# Fitting a nanobody to a mixed hydrophobic and polar surface

How can a binder cover exposed hydrophobic side chains while satisfying the charged and polar groups beside them? That is the problem at this site on a bacterial EcoEI R protein C-terminal domain-containing protein, where a helix presents proline, phenylalanine and aspartate next to loops rich in hydrogen-bonding groups. All structures and outcomes here are computed, and none has been tested by experiment.

Target: MPVRSNPARARARLEELLKGIAALRGSGPNPFDYDLWENRAREVLEAMYGPDSPEFARYAEAVLKRGRLPGVRGLEENMTLNIHGPWGILARLDRAETVLRQLLAELPSA

Starting nanobody: QVQLQESGGGSVQAGGSLKLSCAASGRTEIIIVMGWFRQAPGQDREFVATIDWEGVADYADSVKGRFTISRDNAKNTGYLQMNSLKPEDTAVYYCAAMRLRRDNPYSSRRYWGQGTQVTVSS

Here is the predicted structure of the unmutated complex.
């Protein structure tokens, strides 16, 4: 079993993260509240699955992929937290929701 | 690292206007977002407005149409123009900034000012 906690606790944690996405969308997402949510989500998923797990890798690919600031010469790993665009907050939340719902569906039945 | 200093707060009658400023100093070269939050006594901090590097702004519903955020990247300064002020806008207003770390691309740093009081009397 890849999850490091019991299935009921794992389910509750994933559902909490999904509620956080809904709350961010409902209140109008901003980069500062998104960053707080993302840090929590990263900590939760890393603890549940481990940093080298395929589950964490799916989340990281959806949310942590690097972007480039427009007009700034720099490294590809610079991140942008614009609201819109393919690597904006709304797009990250959409991909994150997809991953989280997949992980929820993959949990063992009680 | 980054220091933020708010100014422009004060007291005003309902219907009045104020313009807040937030001067950033220190390592300011990659401030990707500037924003304003506010906190009334006994309440949680509330999002007010943000503006990204490209100048795209977003606002809380409660201030849309009355407040305008802007930034001057050359001066590393953000602004919040507040018009048609209401008693409900009374709060300490905090400037916020988010900066990318060059040495850790998965990490950002958030910075907060000390706050400036805005009081709107009826």
């Amino acid at each position: 079993m890849p999850v490091r906690s019991n299935p009921a606790r794992a389910r509750a944690r994933l559902e909490e993260l999904l509620k956080g996405i809904a709350a961010l969308r409902g209140s109008g997402p901003n980069p500062f509240d998104y960053d707080l949510w993302e840090n929590r989500a990263r900590e939760v998923l890393e603890a549940m699955y481990g940093p080298d797990s395929p589950e964490f890798a799916r989340y990281a690919e959806a949310v942590l992929k690097r972007g480039r600031l427009p007009g700034v010469r720099g490294l590809e790993e610079n991140m942008t937290l614009n609201i819109h665009g393919p690597w904006g907050i709304l797009a990250r939340l959409d991909r994150a929701e997809t991953v989280l719902r997949q992980l929820l569906a993959e949990l063992p039945s009680a | 690292q980054v220091q933020l200093q708010e100014s422009g707060g004060g007291s005003v009658q309902a219907g009045g206007s104020l313009k807040l400023s937030c001067a950033a100093s220190g390592r300011t070269e990659i401030i990707i977002v500037m924003g304003w939050f506010r906190q009334a006594p006994g309440q949680d901090r509330e999002f007010v407005a943000t503006i990204d590097w490209e100048g795209v702004a977003d606002y809380a519903d409660s201030v849309k149409g009355r407040f305008t955020i802007s930034r001057d990247n050359a001066k590393n300064t953000g602004y919040l123009q507040m018009n048609s002020l209401k008693p409900e806008d009374t709060a300490v207003y905090y400037c916020a900034a988010m900066r990318l770390r060059r040495d850790n691309p998965y990490s950002s740093r958030r910075y907060w000012g000390q706050g400036t009081q805005v009081t709107v009397s009826s």

Numbering is sequential along each chain, with no antibody scheme. Initially, binder Val33, Phe37, Thr50, Ala96, Met98 and Arg110 surround target Phe32, while binder Ser108 and Arg110 make polar contacts with target Asp35. Each candidate mutates the working design, the best nanobody so far.

## Tyr106Trp

Q: What does a larger ring in CDR3 do?

A: Tyr106Trp leaves predicted affinity about level. Tyrosine rests against target Leu64, whereas tryptophan finds no steady partner. A new contact between binder Ile32 and target Met79 may compensate. Tyrosine stays.

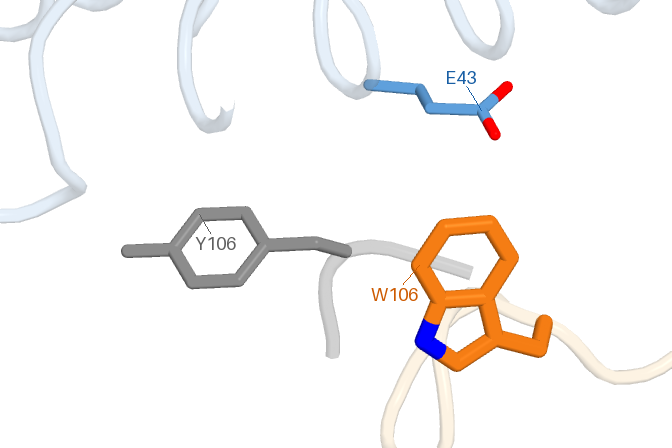
Tyr106Trp near target Glu43, with the old binder overlaid on the new pose (old side chain gray, new orange, target blue). Throughout, dashed lines are the polar contacts of just the one model drawn; only those that persist from model to model count as bonds in the text.

## Ala96Trp

Q: How does tryptophan fare at the base of CDR3?

A: Ala96Trp brings a predicted loss and is dropped. Alanine's methyl group already touches target Phe32, and the mutant cannot be placed reliably, suggesting too little room for an indole.

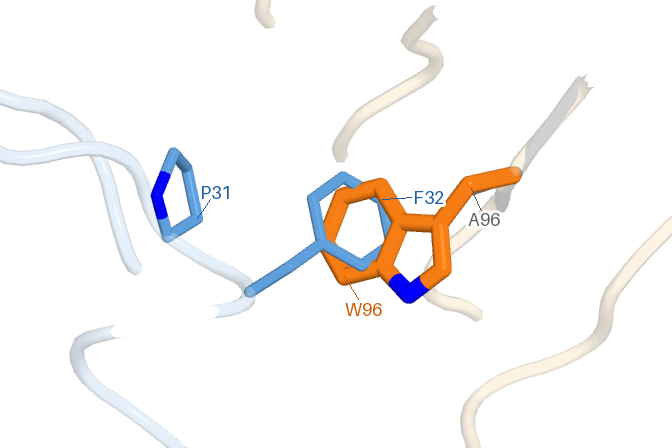
Ala96Trp overlaid on the earlier pose, beside target Pro31 and Phe32.

## Ile30Gly, Glu54Val, Met98Asn, Arg110Asn

Q: What follows from changing all three CDRs?

A: Predicted affinity falls with Ile30Gly, Glu54Val, Met98Asn and Arg110Asn. Binder Ile30 and Glu54 make little contact, but Met98 lies against target Pro31, Phe32, Asp35 and Leu81, and binder Arg110 forms a salt bridge with that aspartate. Shortening these two may matter most, though no dependable complex emerges. None is kept.

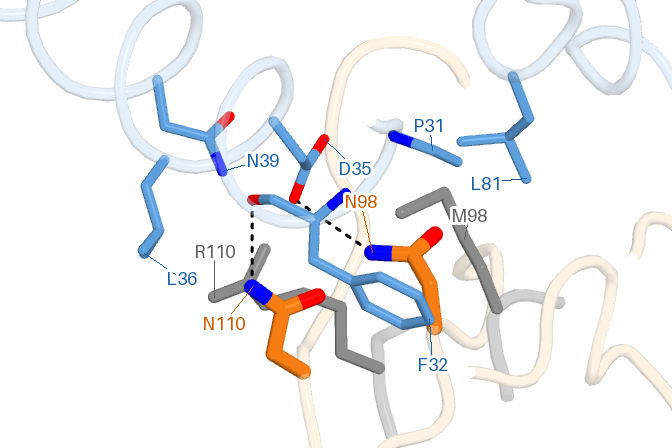
Met98Asn and Arg110Asn with target Pro31, Phe32, Asp35 and Leu81.

## Asp58Asn, Met98Glu

Q: What if CDR2 loses an acid and CDR3 acquires one?

A: With Asp58Asn and Met98Glu, the candidate is expected to be a weaker binder and is set aside. Its placement is uncertain. Binder Asp58 only grazes target Pro29 and Ile83, so suspicion falls on the glutamate, which would put negative charge among hydrophobic groups and near target Asp35.

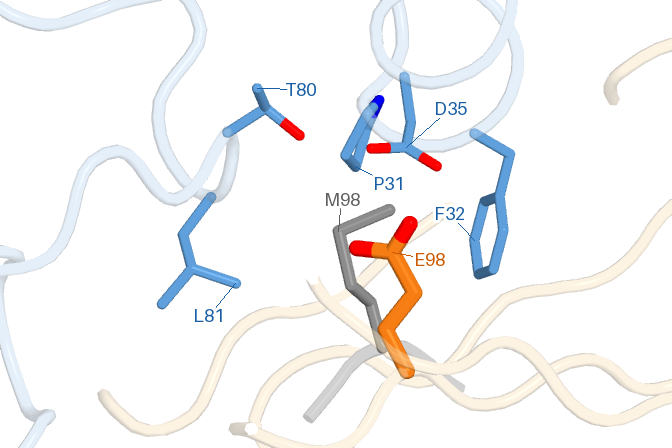
Met98Glu with target Pro31, Phe32, Asp35 and Leu81.

## Asp52Asn

Q: Does swapping an acid for its amide in CDR2 matter?

A: Asp52Asn gives a predicted gain and enters the working design. Aspartate scarcely meets target Asn82, while asparagine hydrogen-bonds to it. The amide can donate as well as accept hydrogen bonds, which plausibly explains the difference.

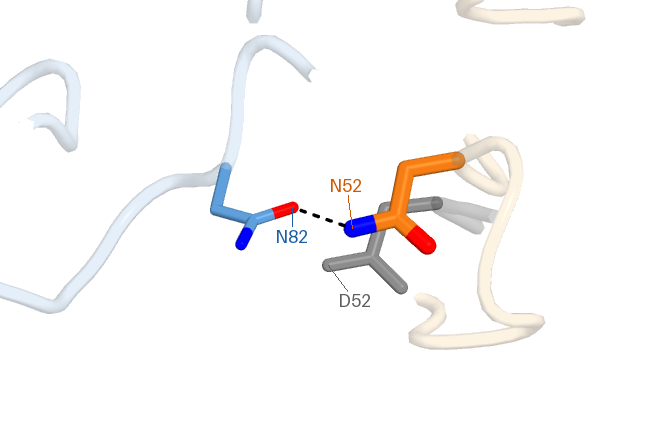
Asp52Asn beside target Asn82.

## Gly35Gln

Q: What happens when this CDR1 glycine acquires a side chain?

A: Gly35Gln causes a large predicted loss, so glycine stays. It sits just within reach of target Phe32, and glutamine yields no credible complex. The absence of a side chain probably leaves room for the target's ring.

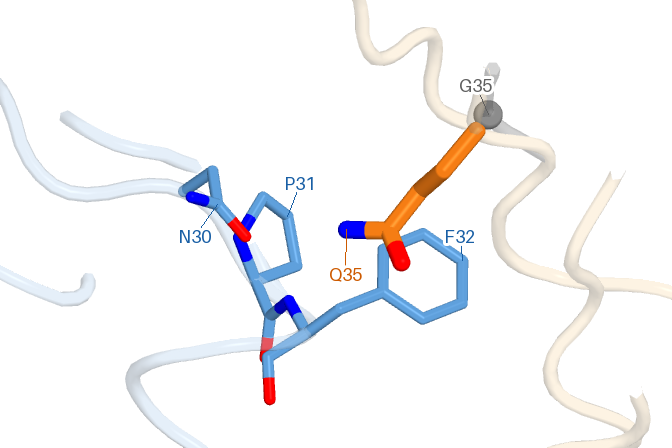
Gly35Gln overlaid on the earlier pose, with target Asn30, Pro31 and Phe32.

## Asn52Asp, Arg110Gln

Q: How does restoring the CDR2 acid combine with neutralizing a CDR3 arginine?

A: Asn52Asp with Arg110Gln makes little predicted difference, and neither is kept. The hydrogen bond to target Asn82 and the salt bridge disappear. Glutamine, however, touches target Phe32 and hydrogen-bonds to its backbone and to target Asp35, perhaps offsetting both.

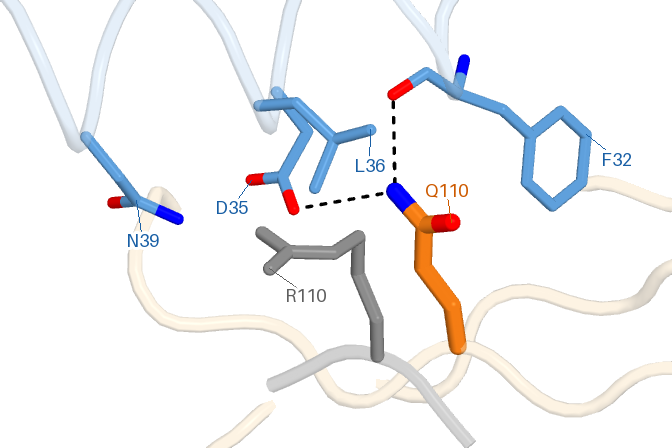
Arg110Gln with target Phe32, Asp35 and Leu36.

## Ile32Leu, Leu100Val, Arg102Ser, Ser108Ala

Q: What comes of reworking the interface's edge?

A: Predicted affinity holds steady with Ile32Leu, Leu100Val, Arg102Ser and Ser108Ala. Alanine gives up the hydrogen bond to target Asp35, and binder positions 100 and 102 lose faint contacts. The nanobody shifts and its Leu32 settles against target Asn78 and Leu81, possibly an even trade. The working design stands.

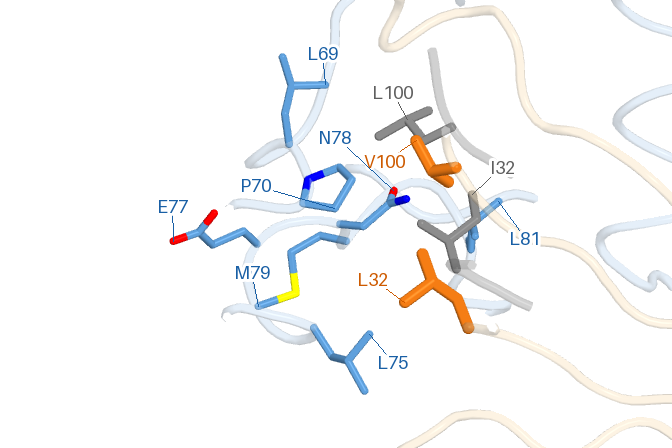
Ile32Leu and Leu100Val with target Leu69, Asn78, Met79 and Leu81.

## Ile30Gly, Met98Asn, Pro105Leu, Arg110Gln

Q: How do two CDR3 amides fare alongside a new glycine and leucine?

A: Ile30Gly, Met98Asn, Pro105Leu and Arg110Gln sharply lower predicted affinity and are discarded. No reliable arrangement emerges. Losing methionine's broad packing is a plausible cause, but replacing binder Pro105, which touches target Leu75, may also contribute.

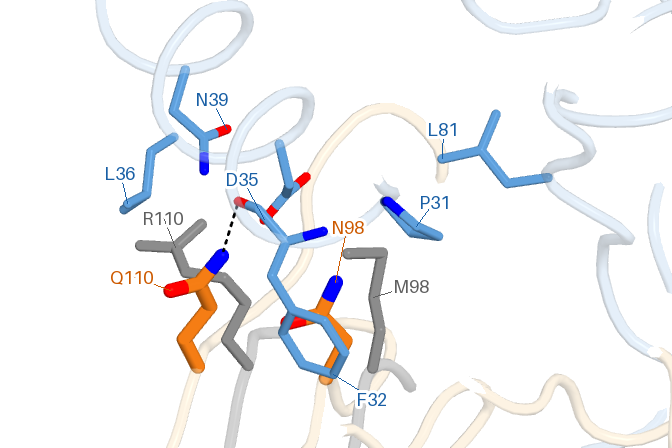
Arg110Gln and Met98Asn with target Pro31, Phe32, Asp35 and Leu81.

## Asn52Asp, Met98Asn, Pro105Gly, Arg110Gln

Q: What if those amides accompany the CDR2 acid and a CDR3 glycine?

A: Asn52Asp, Met98Asn, Pro105Gly and Arg110Gln produce a large predicted loss and are not kept. The binding geometry is unresolved. The mutations at 52 and 110 are neutral as a pair, which implicates lost methionine packing, a loop loosened by glycine, or both.

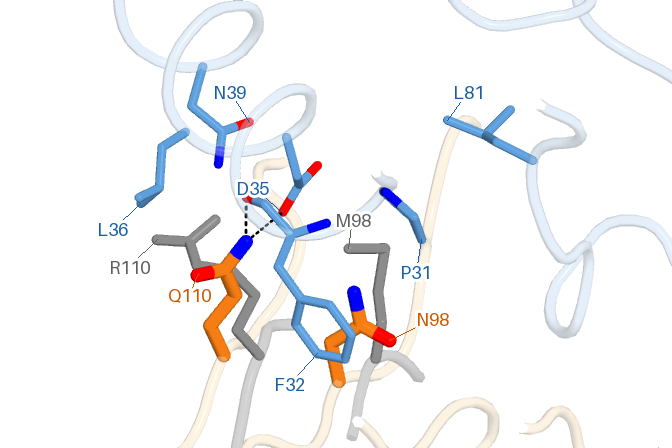
Arg110Gln and Met98Asn near target Phe32, Asp35, Leu36 and Leu81.

## Arg110Asn

Q: What does replacing this arginine do on its own?

A: Arg110Asn barely moves predicted affinity, and arginine stays. Asparagine still touches target Phe32 and exchanges the salt bridge to target Asp35 for a hydrogen bond. Binder Arg45 also pairs with target Asp33. A neutral polar group therefore seems adequate here, perhaps helped by that new pair.

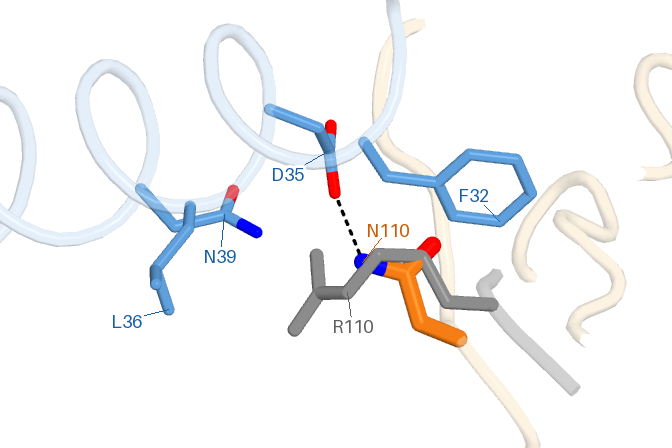
Arg110Asn with target Phe32, Asp35 and Leu36.

## Met98Arg

Q: How does a positive charge fare in place of methionine?

A: Predicted affinity falls steeply with Met98Arg, which is rejected. Arginine might in principle pair with target Asp35, but no convincing complex forms. Burying its charge against target Pro31, Phe32 and Leu81 probably costs too much.

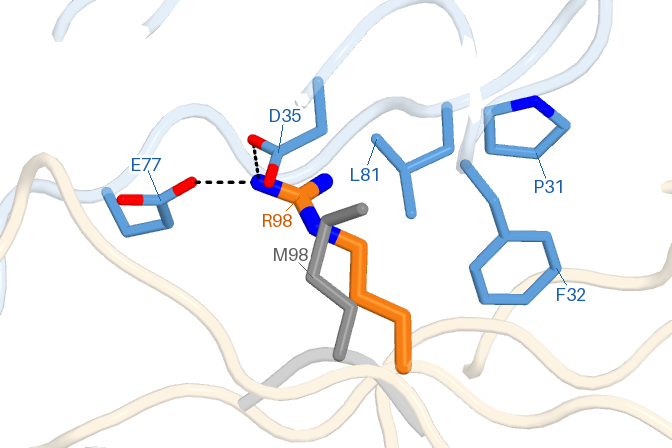
Met98Arg with target Pro31, Phe32, Asp35 and Leu81.

## Asp58Asn, Asp103Arg

Q: What is the effect of replacing two aspartates?

A: Predicted affinity rises with Asp58Asn and Asp103Arg, and both carry forward. In a shifted pose, binder Asn58 keeps the contact with target Ile83 and adds a hydrogen bond to the backbone of target Pro29. Binder position 103 has no steady partner before or after. The new bond is a plausible reason, though the altered charge could also help.

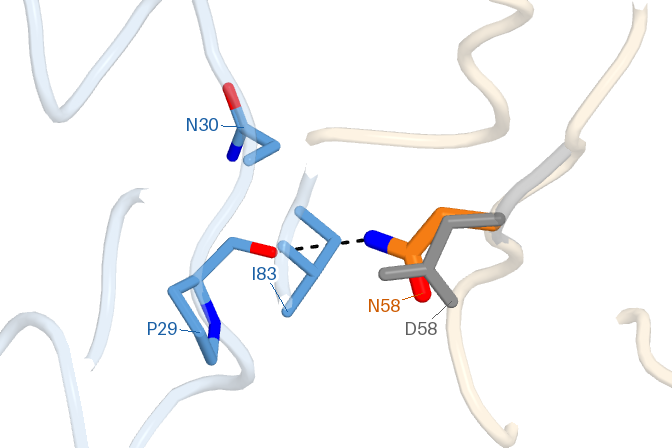
Asp58Asn with target Pro29, Asn30 and Ile83.

## Met34Tyr, Leu100Phe

Q: What do two extra aromatic rings do?

A: Met34Tyr and Leu100Phe are roughly neutral for predicted affinity and are not adopted. Binder position 34 only brushes target Phe32 either way. As the pose shifts, phenylalanine trades leucine's faint touch on target Leu69 for packing against target Glu77 and Leu81. The contacts do not explain why this earns nothing.

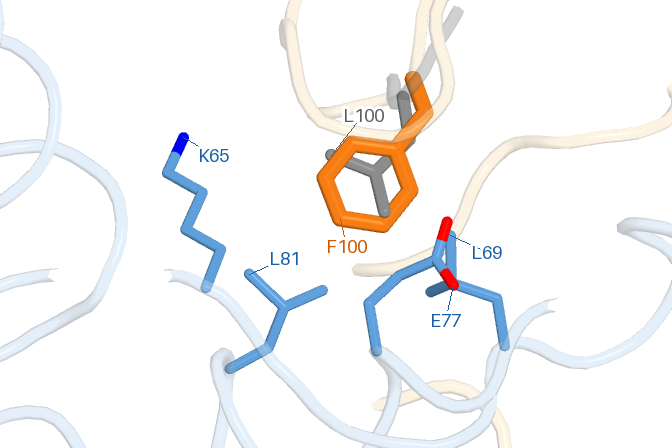
Leu100Phe with target Lys65, Leu69, Glu77 and Leu81.

## Val33Gln, Asn104Arg, Ser107Gly, Ser108His

Q: How does a CDR1 amide combine with three CDR3 mutations?

A: Val33Gln, Asn104Arg, Ser107Gly and Ser108His are expected to make a stronger binder, and all join the working design. Glutamine preserves valine's packing against target Pro31 and Phe32 while hydrogen-bonding to the backbone of target Thr80. Histidine rests against target Asp35 in place of serine's hydrogen bond, and the new arginine and glycine make little or no contact. Glutamine's double role may help, but the pose shifts and no mutation is tested alone.

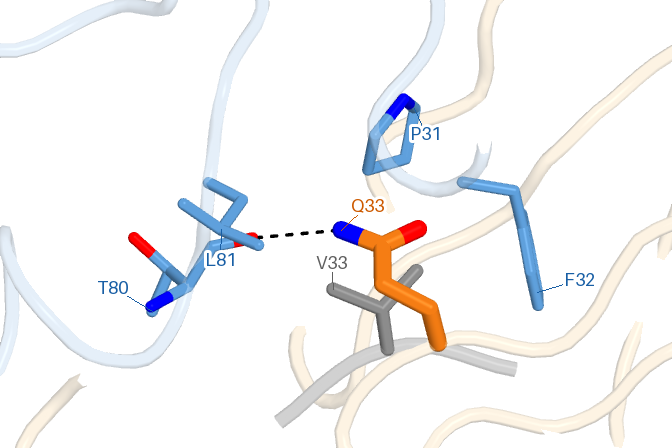
Val33Gln with target Pro31, Phe32, Thr80 and Leu81.

## Asn52Ile, Glu54Arg, Leu100Val, Pro105His

Q: What results from two mutations each in CDR2 and CDR3?

A: A large predicted loss follows Asn52Ile, Glu54Arg, Leu100Val and Pro105His, so none is retained. Isoleucine's side chain cannot hydrogen-bond to target Asn82. Leucine's contact with target Met79 and proline's with target Leu64 and Asn78 are also at risk. Without a trustworthy structure, these remain possible causes.

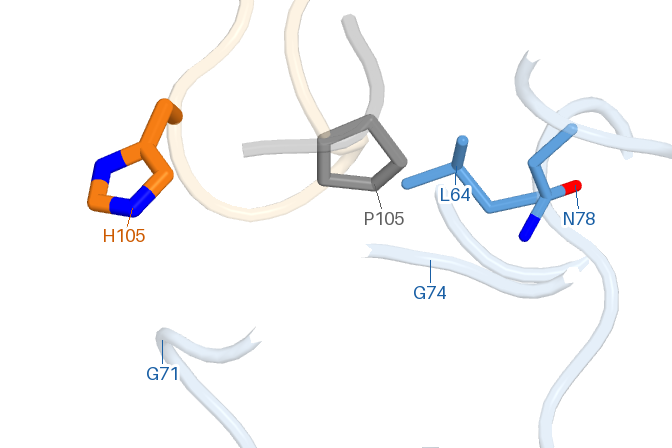
Pro105His overlaid on the earlier pose, with target Leu64 and Asn78.

## Gly35Phe

Q: How does an aromatic side chain compare with glycine here?

A: Gly35Phe is expected to be a much weaker binder and is dropped. Glycine's light contact with target Phe32 gives way to an undefined binding arrangement. Since polar glutamine also fares badly, size is the likelier problem.

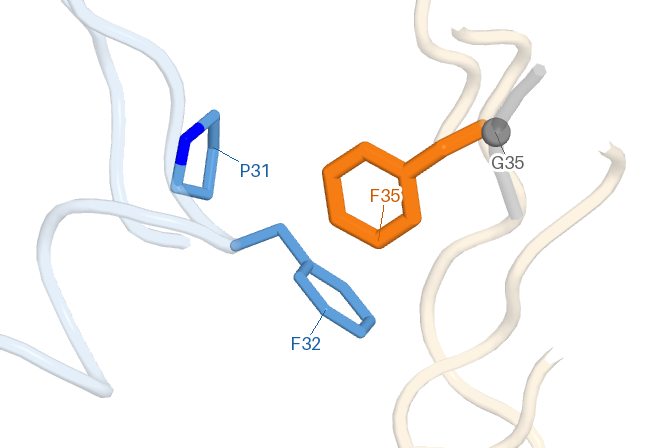
Gly35Phe with target Pro31 and Phe32.

## Ile30Arg, Met98Ile

Q: What about a CDR1 charge plus a branched CDR3 side chain?

A: Ile30Arg and Met98Ile deliver a predicted gain and are both kept. Isoleucine retains methionine's contacts with target Pro31, Phe32 and Leu81 but no longer presses on target Asp35, which may suit a nonpolar group. The pose shifts, and binder Gln33 adds a hydrogen bond to the backbone of target Leu81, while binder Thr50 and Tyr106 lose some packing. Binder position 30 has no steady contact either way, though it may still contribute.

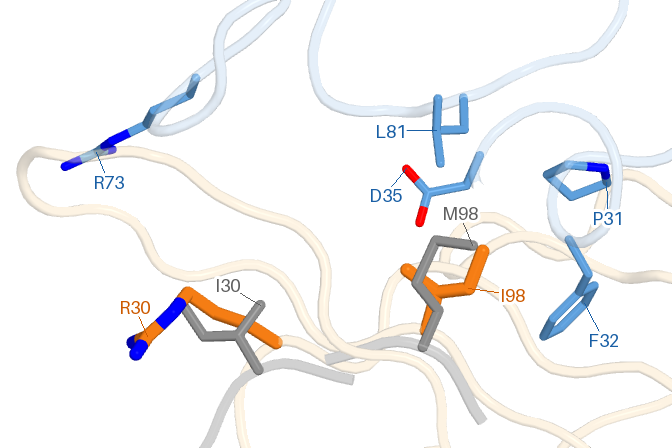
Met98Ile and Ile30Arg with target Pro31, Phe32, Asp35, Arg73 and Leu81.

## Gly35Ala, Thr50Ser, Asn58Gly, Tyr59Phe

Q: What if CDR1 adds a methyl group while CDR2 is trimmed?

A: Predicted affinity falls sharply with Gly35Ala, Thr50Ser, Asn58Gly and Tyr59Phe, leaving the working design unchanged. The candidate has no well-defined placement. Alanine may crowd target Phe32, serine may cover target Pro31 less well, and glycine removes the side chain that engages target Pro29 and Ile83. Their effects cannot be separated.

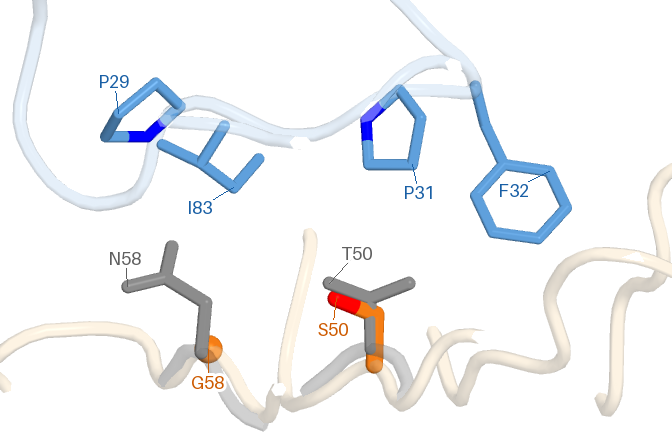
Asn58Gly and Thr50Ser overlaid on the earlier pose, with target Pro29, Pro31, Phe32 and Ile83.

## The resulting design

The best design carries Ile30Arg, Val33Gln, Asp52Asn, Asp58Asn, Met98Ile, Asp103Arg, Asn104Arg, Ser107Gly and Ser108His. It has a confidently modelled interface and is expected to be a far stronger binder than the starting nanobody.

Final sequence: QVQLQESGGGSVQAGGSLKLSCAASGRTERIIQMGWFRQAPGQDREFVATINWEGVANYADSVKGRFTISRDNAKNTGYLQMNSLKPEDTAVYYCAAIRLRRRRPYGHRRYWGQGTQVTVSS

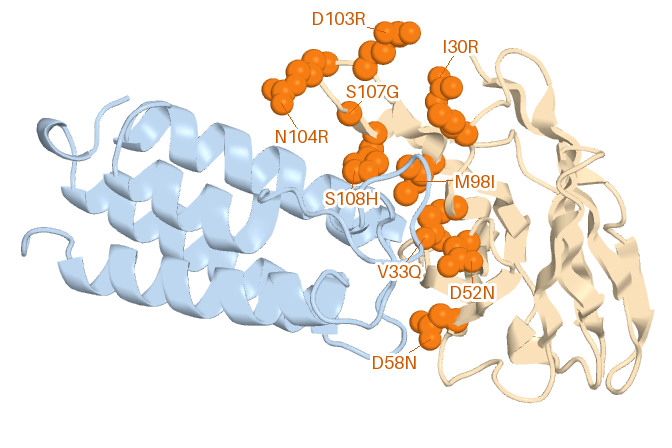
The final complex, with the target pale blue, the binder pale orange and side chains that differ from the start as orange spheres.

## What this target wants

The predictions favor a close hydrophobic fit around target Pro31 and Phe32, supplied by binder Phe37, Thr50, Ala96, Ile98 and the stem of Gln33. Binder positions 35 and 96 do best small, as glycine and alanine. Position 98 suits a nonpolar residue, since every candidate with asparagine, glutamate or arginine there shows a predicted loss.

Around that center, the predictions favor neutral amides facing the target's hydrogen-bonding groups. Binder Asn52 meets target Asn82, the only predicted gain isolated to one mutation. Binder Asn58 reaches the backbone of target Pro29, and binder Gln33 the backbone of target Thr80 and Leu81. Target Asp35 takes polar partners from binder His108 and Arg110, with an amide tolerated at 110. Extra aromatic bulk at binder positions 100 and 106 shows no clear benefit, and the main things to avoid are bulk at 35 or 96 and a polar or charged side chain at 98.